The target was a putative DNA-binding protein of the MmcQ/YjbR family from Bacteroidota. Its site combined exposed loops bearing aromatic side chains with strands that offered hydrophobic residues and lysines.

Target sequence: MNIEDIREYCLSKKGTTEELPFGPDTLVFKVGGKVYLLVGLNQIDELSFNVKCDPDAALELRADFPGTVTPGYHMNKKHWNTVYCNRELSDQRLQELIDHSYALVFASLPKKVAASI

Starting minibinder, 83 residues: QPETYKGKLVSKDGKLPPKDIEYTKDPDNPNVGTFTYQMDDDTEVSGKFIFKEGEYRALINPPKGATEEDLSKAHNYIEPEKN

Predicted complex (target, then binder):
Amino acid sequence: MNIEDIREYCLSKKGTTEELPFGPDTLVFKVGGKVYLLVGLNQIDELSFNVKCDPDAALELRADFPGTVTPGYHMNKKHWNTVYCNRELSDQRLQELIDHSYALVFASLPKKVAASI
Amino acid sequence: QPETYKGKLVSKDGKLPPKDIEYTKDPDNPNVGTFTYQMDDDTEVSGKFIFKEGEYRALINPPKGATEEDLSKAHNYIEPEKN
């Protein structure tokens, strides 16, 4: 799964916006104004993305895939994972992690905001 | 013991609204340090800064290999709080 695949998958989700709020190197996907995925665009690091996760599920994923799922880089490590795209997980499993993050963030939206999506 | 400072994160391109932040200088080199930035109610992101040419240049969510040169090219800066 490459950066274009991540973009296309995120943009297929209802209410998703694609933004570069930090400058040209970090792509941010939001729903209802809240972040659910960050991905680096430069080639300094191996491709990974940051996604929100249920804290218990996050610990389990890190234990099951310690080379692929790590505590969120520059993010709250209880609620965010860094996920490497080209290691142990299939594209379907990566998409499920993106879905989980979108669902958590969508569920956290104020009712008025959620209704407008 | 790290000392915290107050300031405002400002984007040079206007893509981020200015926000109040706290930043921490490295005790061994006060020209560099870290800060946190609240993107939304549930999302806090950390960053790094470098003081260069009279400016606190700030890079939010820097890549793992980011150098001082990368920090020097940052698109955001910290305006220290006036006392």

All structures and outcomes here were computed, so they describe predicted interface quality and have not been tested by experiment.

In the starting model, binder residues Leu16, Met39, Ile60 and Asn61 gathered around target Phe22. Binder Ser46 paired backbone to backbone with target His74, and binder Asp42 formed a salt bridge with target Lys34. Each trial was built on and compared with the best design so far, called the reference.

## Trial 1: Y37H

The Y37H mutation greatly boosted predicted affinity and was carried forward. On the binder's third strand, Tyr37 had made no steady target contact, whereas histidine rested against target Phe22. Binder Leu9 also reached Phe22, and binder Lys19 gained packing and a hydrogen bond with target Pro21, although binder Leu16 left that proline. The smaller ring may have let the binder settle more closely around this loop.

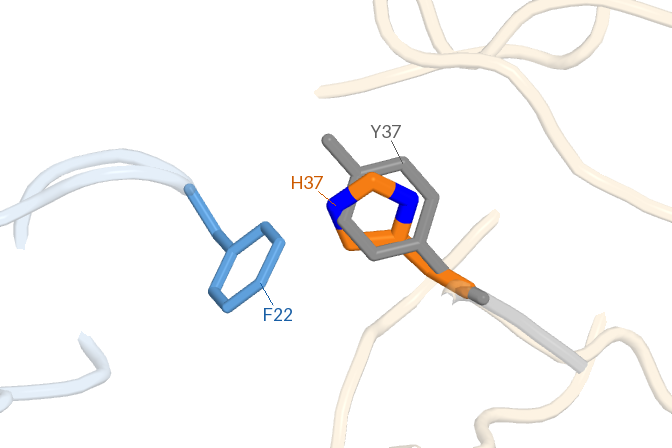
Y37H beside target Phe22, with the old side chain in gray, the new one in orange and the target in blue. Here and below, any dashes link polar atoms that lie close in one sampled model; some don't hold up in repeat predictions, and the text doesn't count them.

## Trial 2: N61E

N61E, applied to the reference, yielded a far looser predicted binder and was discarded. In the reference, binder loop residue Asn61 lay against target Leu38. The variant could not be placed reliably, so its contacts were unknown, but burying a charge beside a leucine was a plausible cost.

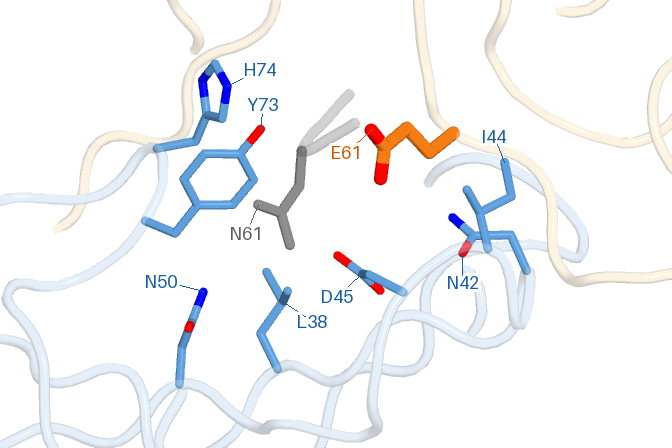
N61E laid onto the earlier design's pose, near target Leu38, Asp45, Tyr73 and His74.

## Trial 3: S46E + P63G + N76D

Relative to the reference, S46E + P63G + N76D made a much poorer predicted binder. Binder Ser46 had hydrogen-bonded to target His74, binder Pro63 had touched target Asn42 and Ile44, and binder Asn76 had bonded to the backbone of target Phe22. No trustworthy complex emerged. Glycine may have slackened the loop, and aspartate lacks asparagine's hydrogen-bond donor, but the effects could not be separated.

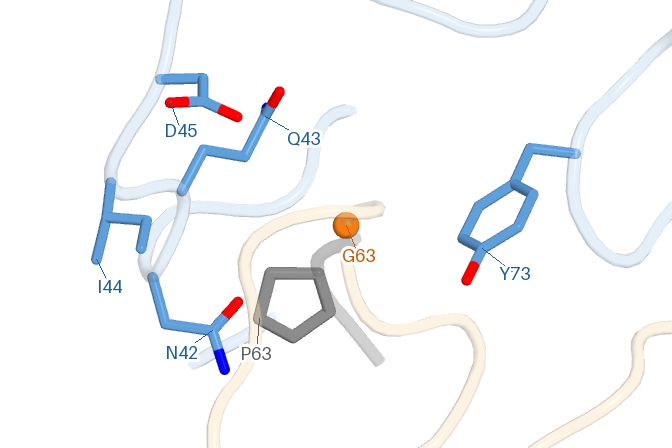
P63G near target Asn42, Gln43 and Ile44.

## Trial 4: D42N + L59K

D42N + L59K came back with predicted affinity sharply down, and the binding arrangement was uncertain. D42N removed the binder loop charge that had paired with target Lys34. Binder Leu59, on the fifth strand, had no steady target contact, so any harm from lysine there may have come through the binder's own fold.

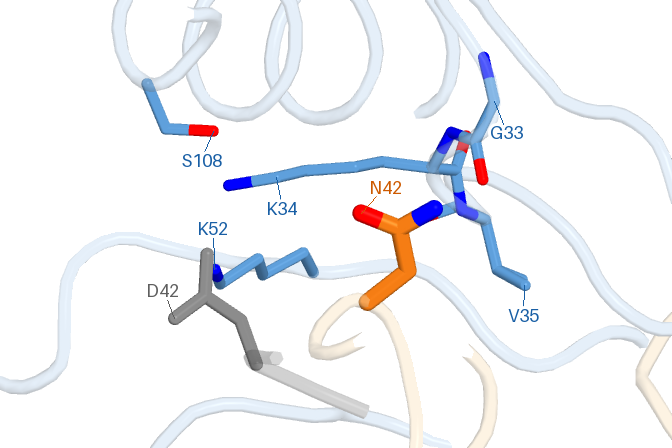
D42N laid onto the earlier design's pose, near target Lys34 and Lys52.

## Trial 5: L9A + L16E + D42T

The L9A + L16E + D42T mutations severely compromised predicted affinity. Both binder leucines had touched target Phe22; Ala9 no longer reached the target, and Glu16 lay against target Pro21 instead. Binder Thr42 traded the salt bridge for a hydrogen bond to target Lys52, while binder Asp41 took over the pairing with target Lys34. Lost hydrophobic cover on Phe22 was a likely contributor.

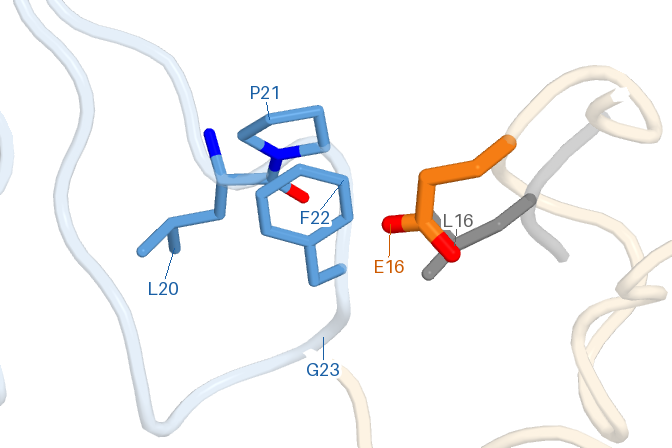
L16E beside target Pro21 and Phe22.

## Trial 6: N61W + N76D

Applying N61W + N76D yielded a looser binder in the prediction. Binder Trp61 spread well beyond target Leu38, reaching Phe22, Thr26 and His74 among others and hydrogen-bonding to the Tyr73 backbone. However, binder Asp76 lost the bond to target Phe22, binder Leu9 and Leu16 left that residue, and binder Lys19 lost its bond to target Pro21. The new packing apparently failed to repay these losses.

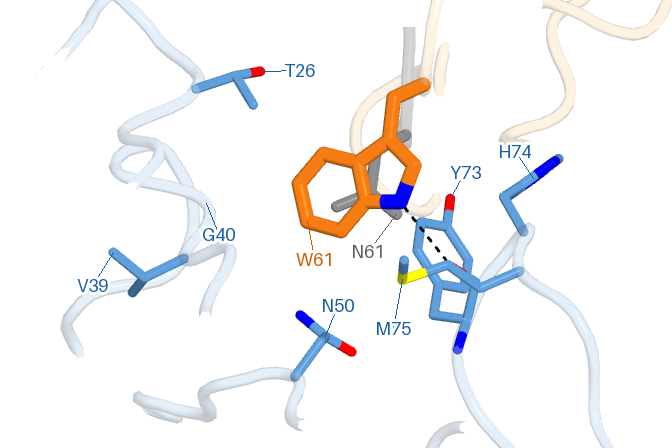
N61W among target Thr26, Asn50, Tyr73 and His74.

## Trial 7: S46Y

Compared with the reference, S46Y made a far poorer predicted binder. This fourth-strand position kept its backbone pairing with target His74, but serine's side-chain hydrogen bond gave way to ring packing. Binder Leu9, Lys48 and Pro63 also lost contacts. Tyrosine's hydroxyl probably sat too far out to replace serine's, and its bulk may have shifted the interface.

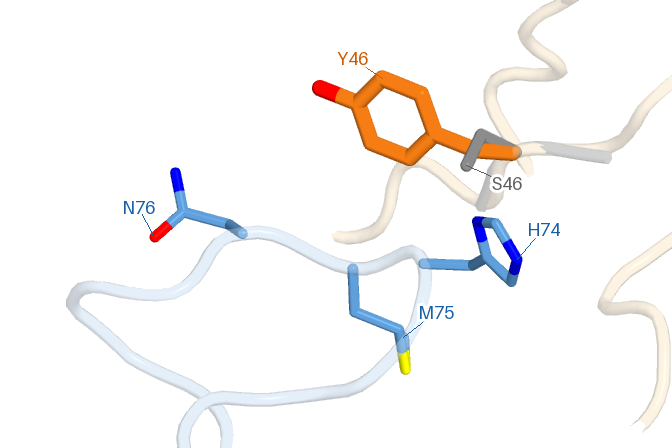
S46Y beside target His74, Met75 and Asn76.

## Trial 8: I60F

For I60F, predicted affinity went down. On the binder's fifth strand, phenylalanine kept isoleucine's contact with target Phe22 and added target Thr26. Meanwhile binder Val45 lost Phe22, and the contacts of binder Pro63 and Lys64 shifted. A rigid ring here may have crowded its neighbors.

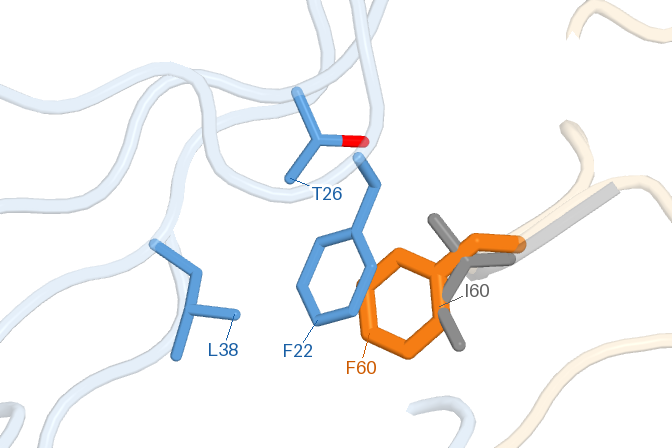
I60F with target Phe22, Thr26 and Leu38.

## Trial 9: N61G

The N61G mutation compromised modelled affinity. Where the binder's asparagine had met target Leu38, glycine only grazed target His74, and binder Pro62 lost its backbone hydrogen bond to target Tyr73. A side chain at position 61 seemed useful both for filling space and for steadying the loop.

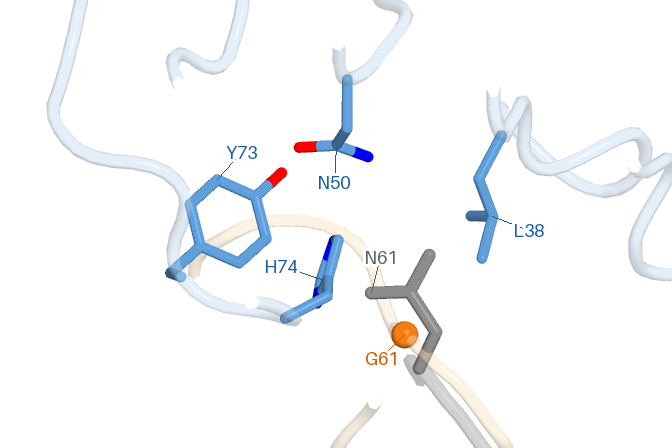
N61G near target Leu38, Tyr73 and His74.

## Trial 10: S46Y + N76M

S46Y + N76M, introduced together, yielded a much looser predicted binder. Binder Tyr46 kept the backbone pairing and leaned on target His74 and Met75, while binder Met76 touched target Phe22. Each had given up a side-chain hydrogen bond for packing. Since S46Y alone had fared badly, the separate effect of N76M remained unclear.

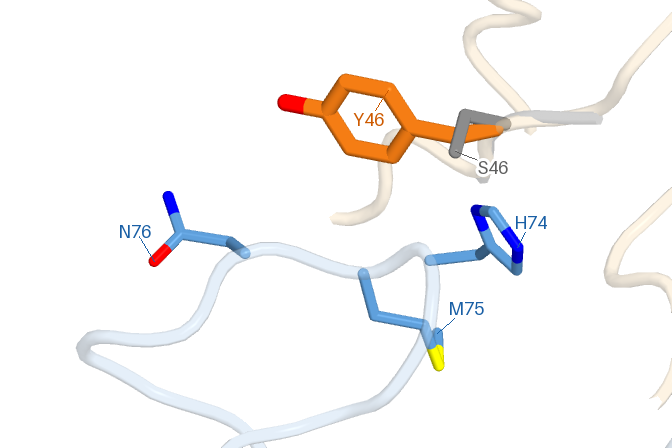
S46Y with target His74, Met75 and Asn76.

## Trial 11: T43V + S46E + N61W

Against the reference, T43V + S46E + N61W made a far poorer binder in the model. Binder Val43 kept threonine's contact with target Trp80 but lost target Val35, while binder Glu46 preserved the hydrogen bonds to target His74. Binder Trp61 again packed broadly, and binder Leu9, Leu16 and Lys19 suffered the same losses as in trial 6. This repetition suggested that tryptophan was large enough to disturb the hold on the target's Phe22 loop, though it was not tested alone.

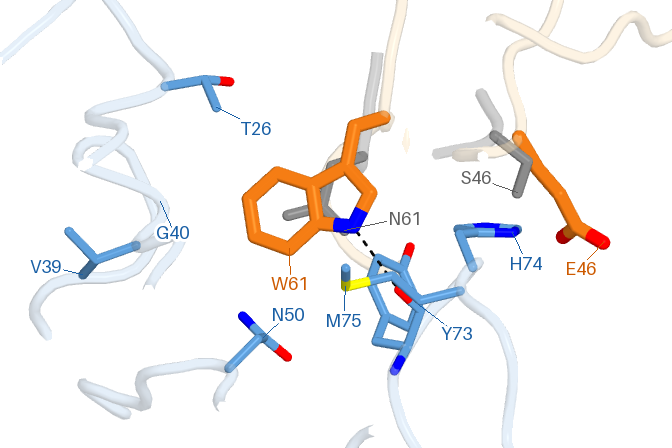
N61W + S46E near target Thr26, Tyr73, His74 and Met75.

## Trial 12: K19E + V45L

K19E + V45L registered a steep fall in predicted affinity. Lys19, on the binder's second strand, had touched target Pro21 and Phe22 and hydrogen-bonded to the Pro21 backbone. Glutamate, which cannot donate to a backbone carbonyl, made no steady contact. Binder Leu45 kept target Phe22 and added Leu38 and Met75, but binder Leu9 lost Phe22. Losing the lysine was a plausible cause, although crowding by leucine could not be excluded.

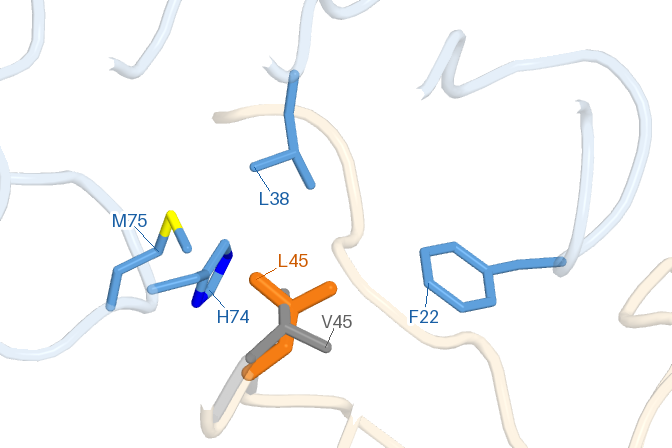
V45L among target Phe22, Leu38 and Met75.

## Trial 13: D41E + H75Y

The D41E + H75Y mutations boosted predicted affinity and joined Y37H in the reference. Both lay in binder loops. Asp41 had made no steady contact, whereas the longer glutamate reached target Lys34. Binder Tyr75 extended histidine's contact with target Pro24 to Gly23 and Phe22, and binder Asn61 gained a hydrogen bond to the backbone of target Tyr73. Either a better-placed negative charge or the broader ring could have helped.

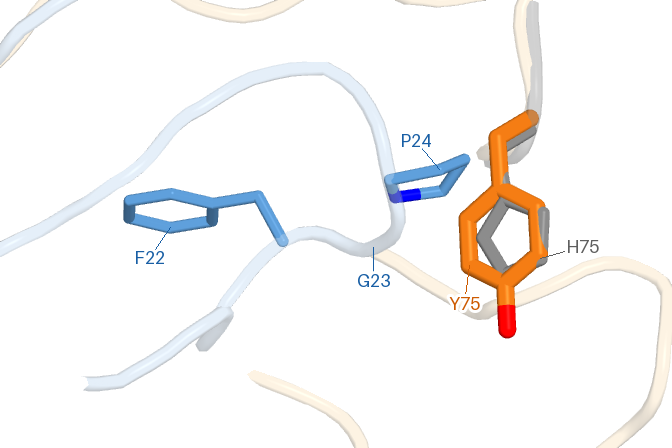
H75Y beside target Phe22, Gly23 and Pro24.

## Trial 14: R57N + I60M + N61F

R57N + I60M + N61F, applied to the new reference, yielded a tighter predicted binder, and all three were kept. Binder position 57 made no steady contact before or after, and Met60 retained isoleucine's contact with target Phe22. Binder Phe61 gave up the hydrogen bond to target Tyr73 but nestled among target Thr26, Leu38, His74 and Met75. Binder Val45 and Ser46 gained contacts, while Leu9 and Thr43 lost some. Phenylalanine plausibly suited this partly hydrophobic hollow, but the credit belonged to the set.

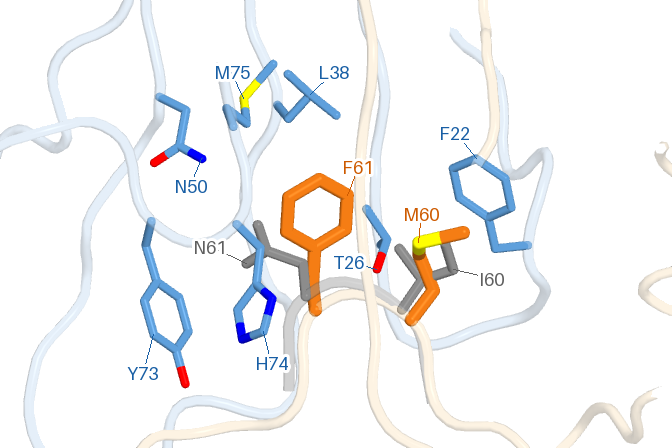
N61F + I60M among target Phe22, Thr26, Leu38, His74 and Met75.

## Trial 15: S46E

Relative to the reference, S46E made a roughly equivalent predicted binder, so serine stayed. Glutamate kept the backbone pairing and a side-chain hydrogen bond with target His74, and packed against it as binder Lys48 lost that contact. Unlike tyrosine, this flexible side chain preserved the polar interaction, which may explain why it was tolerated.

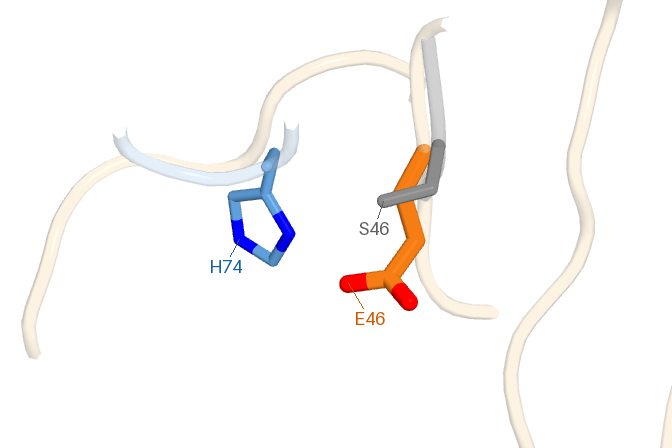
S46E beside target His74.

## Trial 16: D40Q + E44Q + N76D

With D40Q + E44Q + N76D, predicted affinity dropped sharply. Binder Gln40 kept the hydrogen bond to target Val35, and binder Gln44 formed backbone bonds with target Asn76, which glutamate had only brushed. Yet binder Asp76 lost the bond to the backbone of target Phe22, and binder Glu41 lost the salt bridge it made with target Lys34 in the reference. These losses may have outweighed the gains.

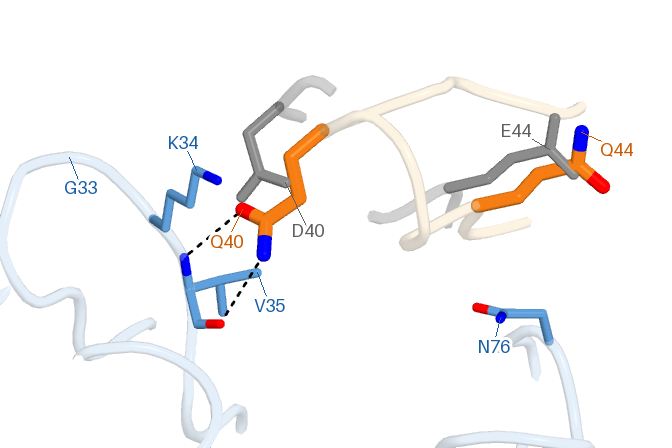
D40Q + E44Q near target Lys34, Val35 and Asn76.

## Trial 17: Y75H

The Y75H mutation left predicted affinity about the same, and the reference kept tyrosine. The restored histidine touched target Gly23 and Pro24 but not Phe22. That extra contact therefore seemed dispensable, hinting that D41E had mattered more in trial 13, although the surrounding binder had since changed.

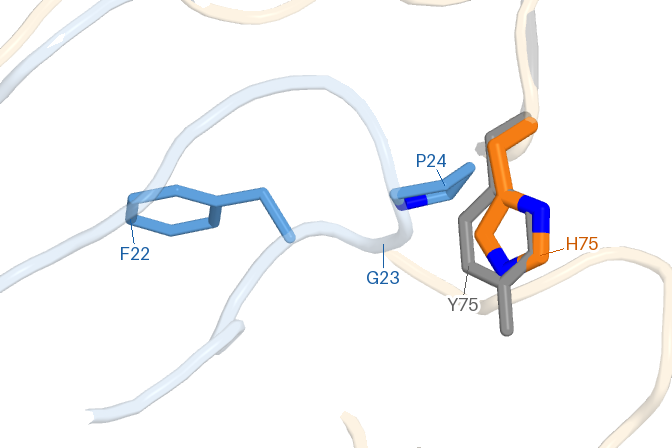
Y75H beside target Phe22, Gly23 and Pro24.

## What the predictions favored

The best design came from trial 14. It carried Y37H + D41E + R57N + I60M + N61F + H75Y and was predicted to bind far better than the start, with a confidently modelled interface.

Final sequence: QPETYKGKLVSKDGKLPPKDIEYTKDPDNPNVGTFTHQMDEDTEVSGKFIFKEGEYNALMFPPKGATEEDLSKAYNYIEPEKN

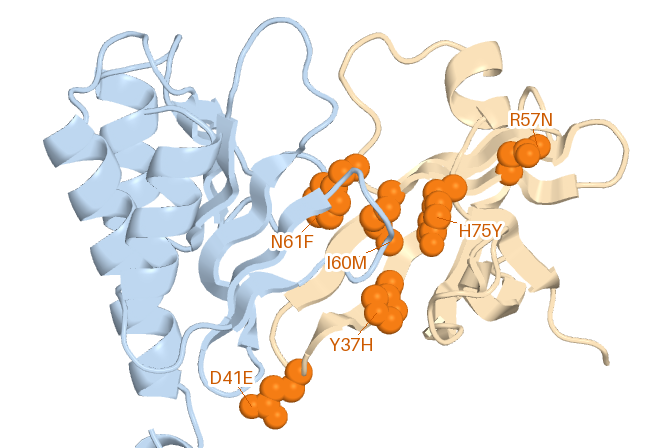
The final complex, with the target in pale blue, the binder in pale orange and side chains that differ from the start as orange spheres.

The predictions favored a binder that enclosed target Phe22, using histidine at position 37 and nonaromatic hydrophobic side chains at 16, 39, 45 and 60. Hydrogen-bond donors at binder positions 19 and 76 held the backbone of the same target loop, and either histidine or tyrosine served at binder position 75. Near target Leu38 and His74, the preferred design had phenylalanine at 61 and, at 46, a side chain able to hydrogen-bond to that histidine, whether serine or glutamate. Acidic binder residues 40 to 42 faced target Lys34.

The clearest things to avoid in the binder were tyrosine at 37 or 46, phenylalanine at 60, and glutamate or glycine at 61. Designs with Trp61, Asp76 or Glu19, or with less negative charge at 40 to 42, also fared worse, though these changes were tested only in combinations. Across the predictions, extra packing seldom helped when it came with a loosened hold on the target's Phe22 loop.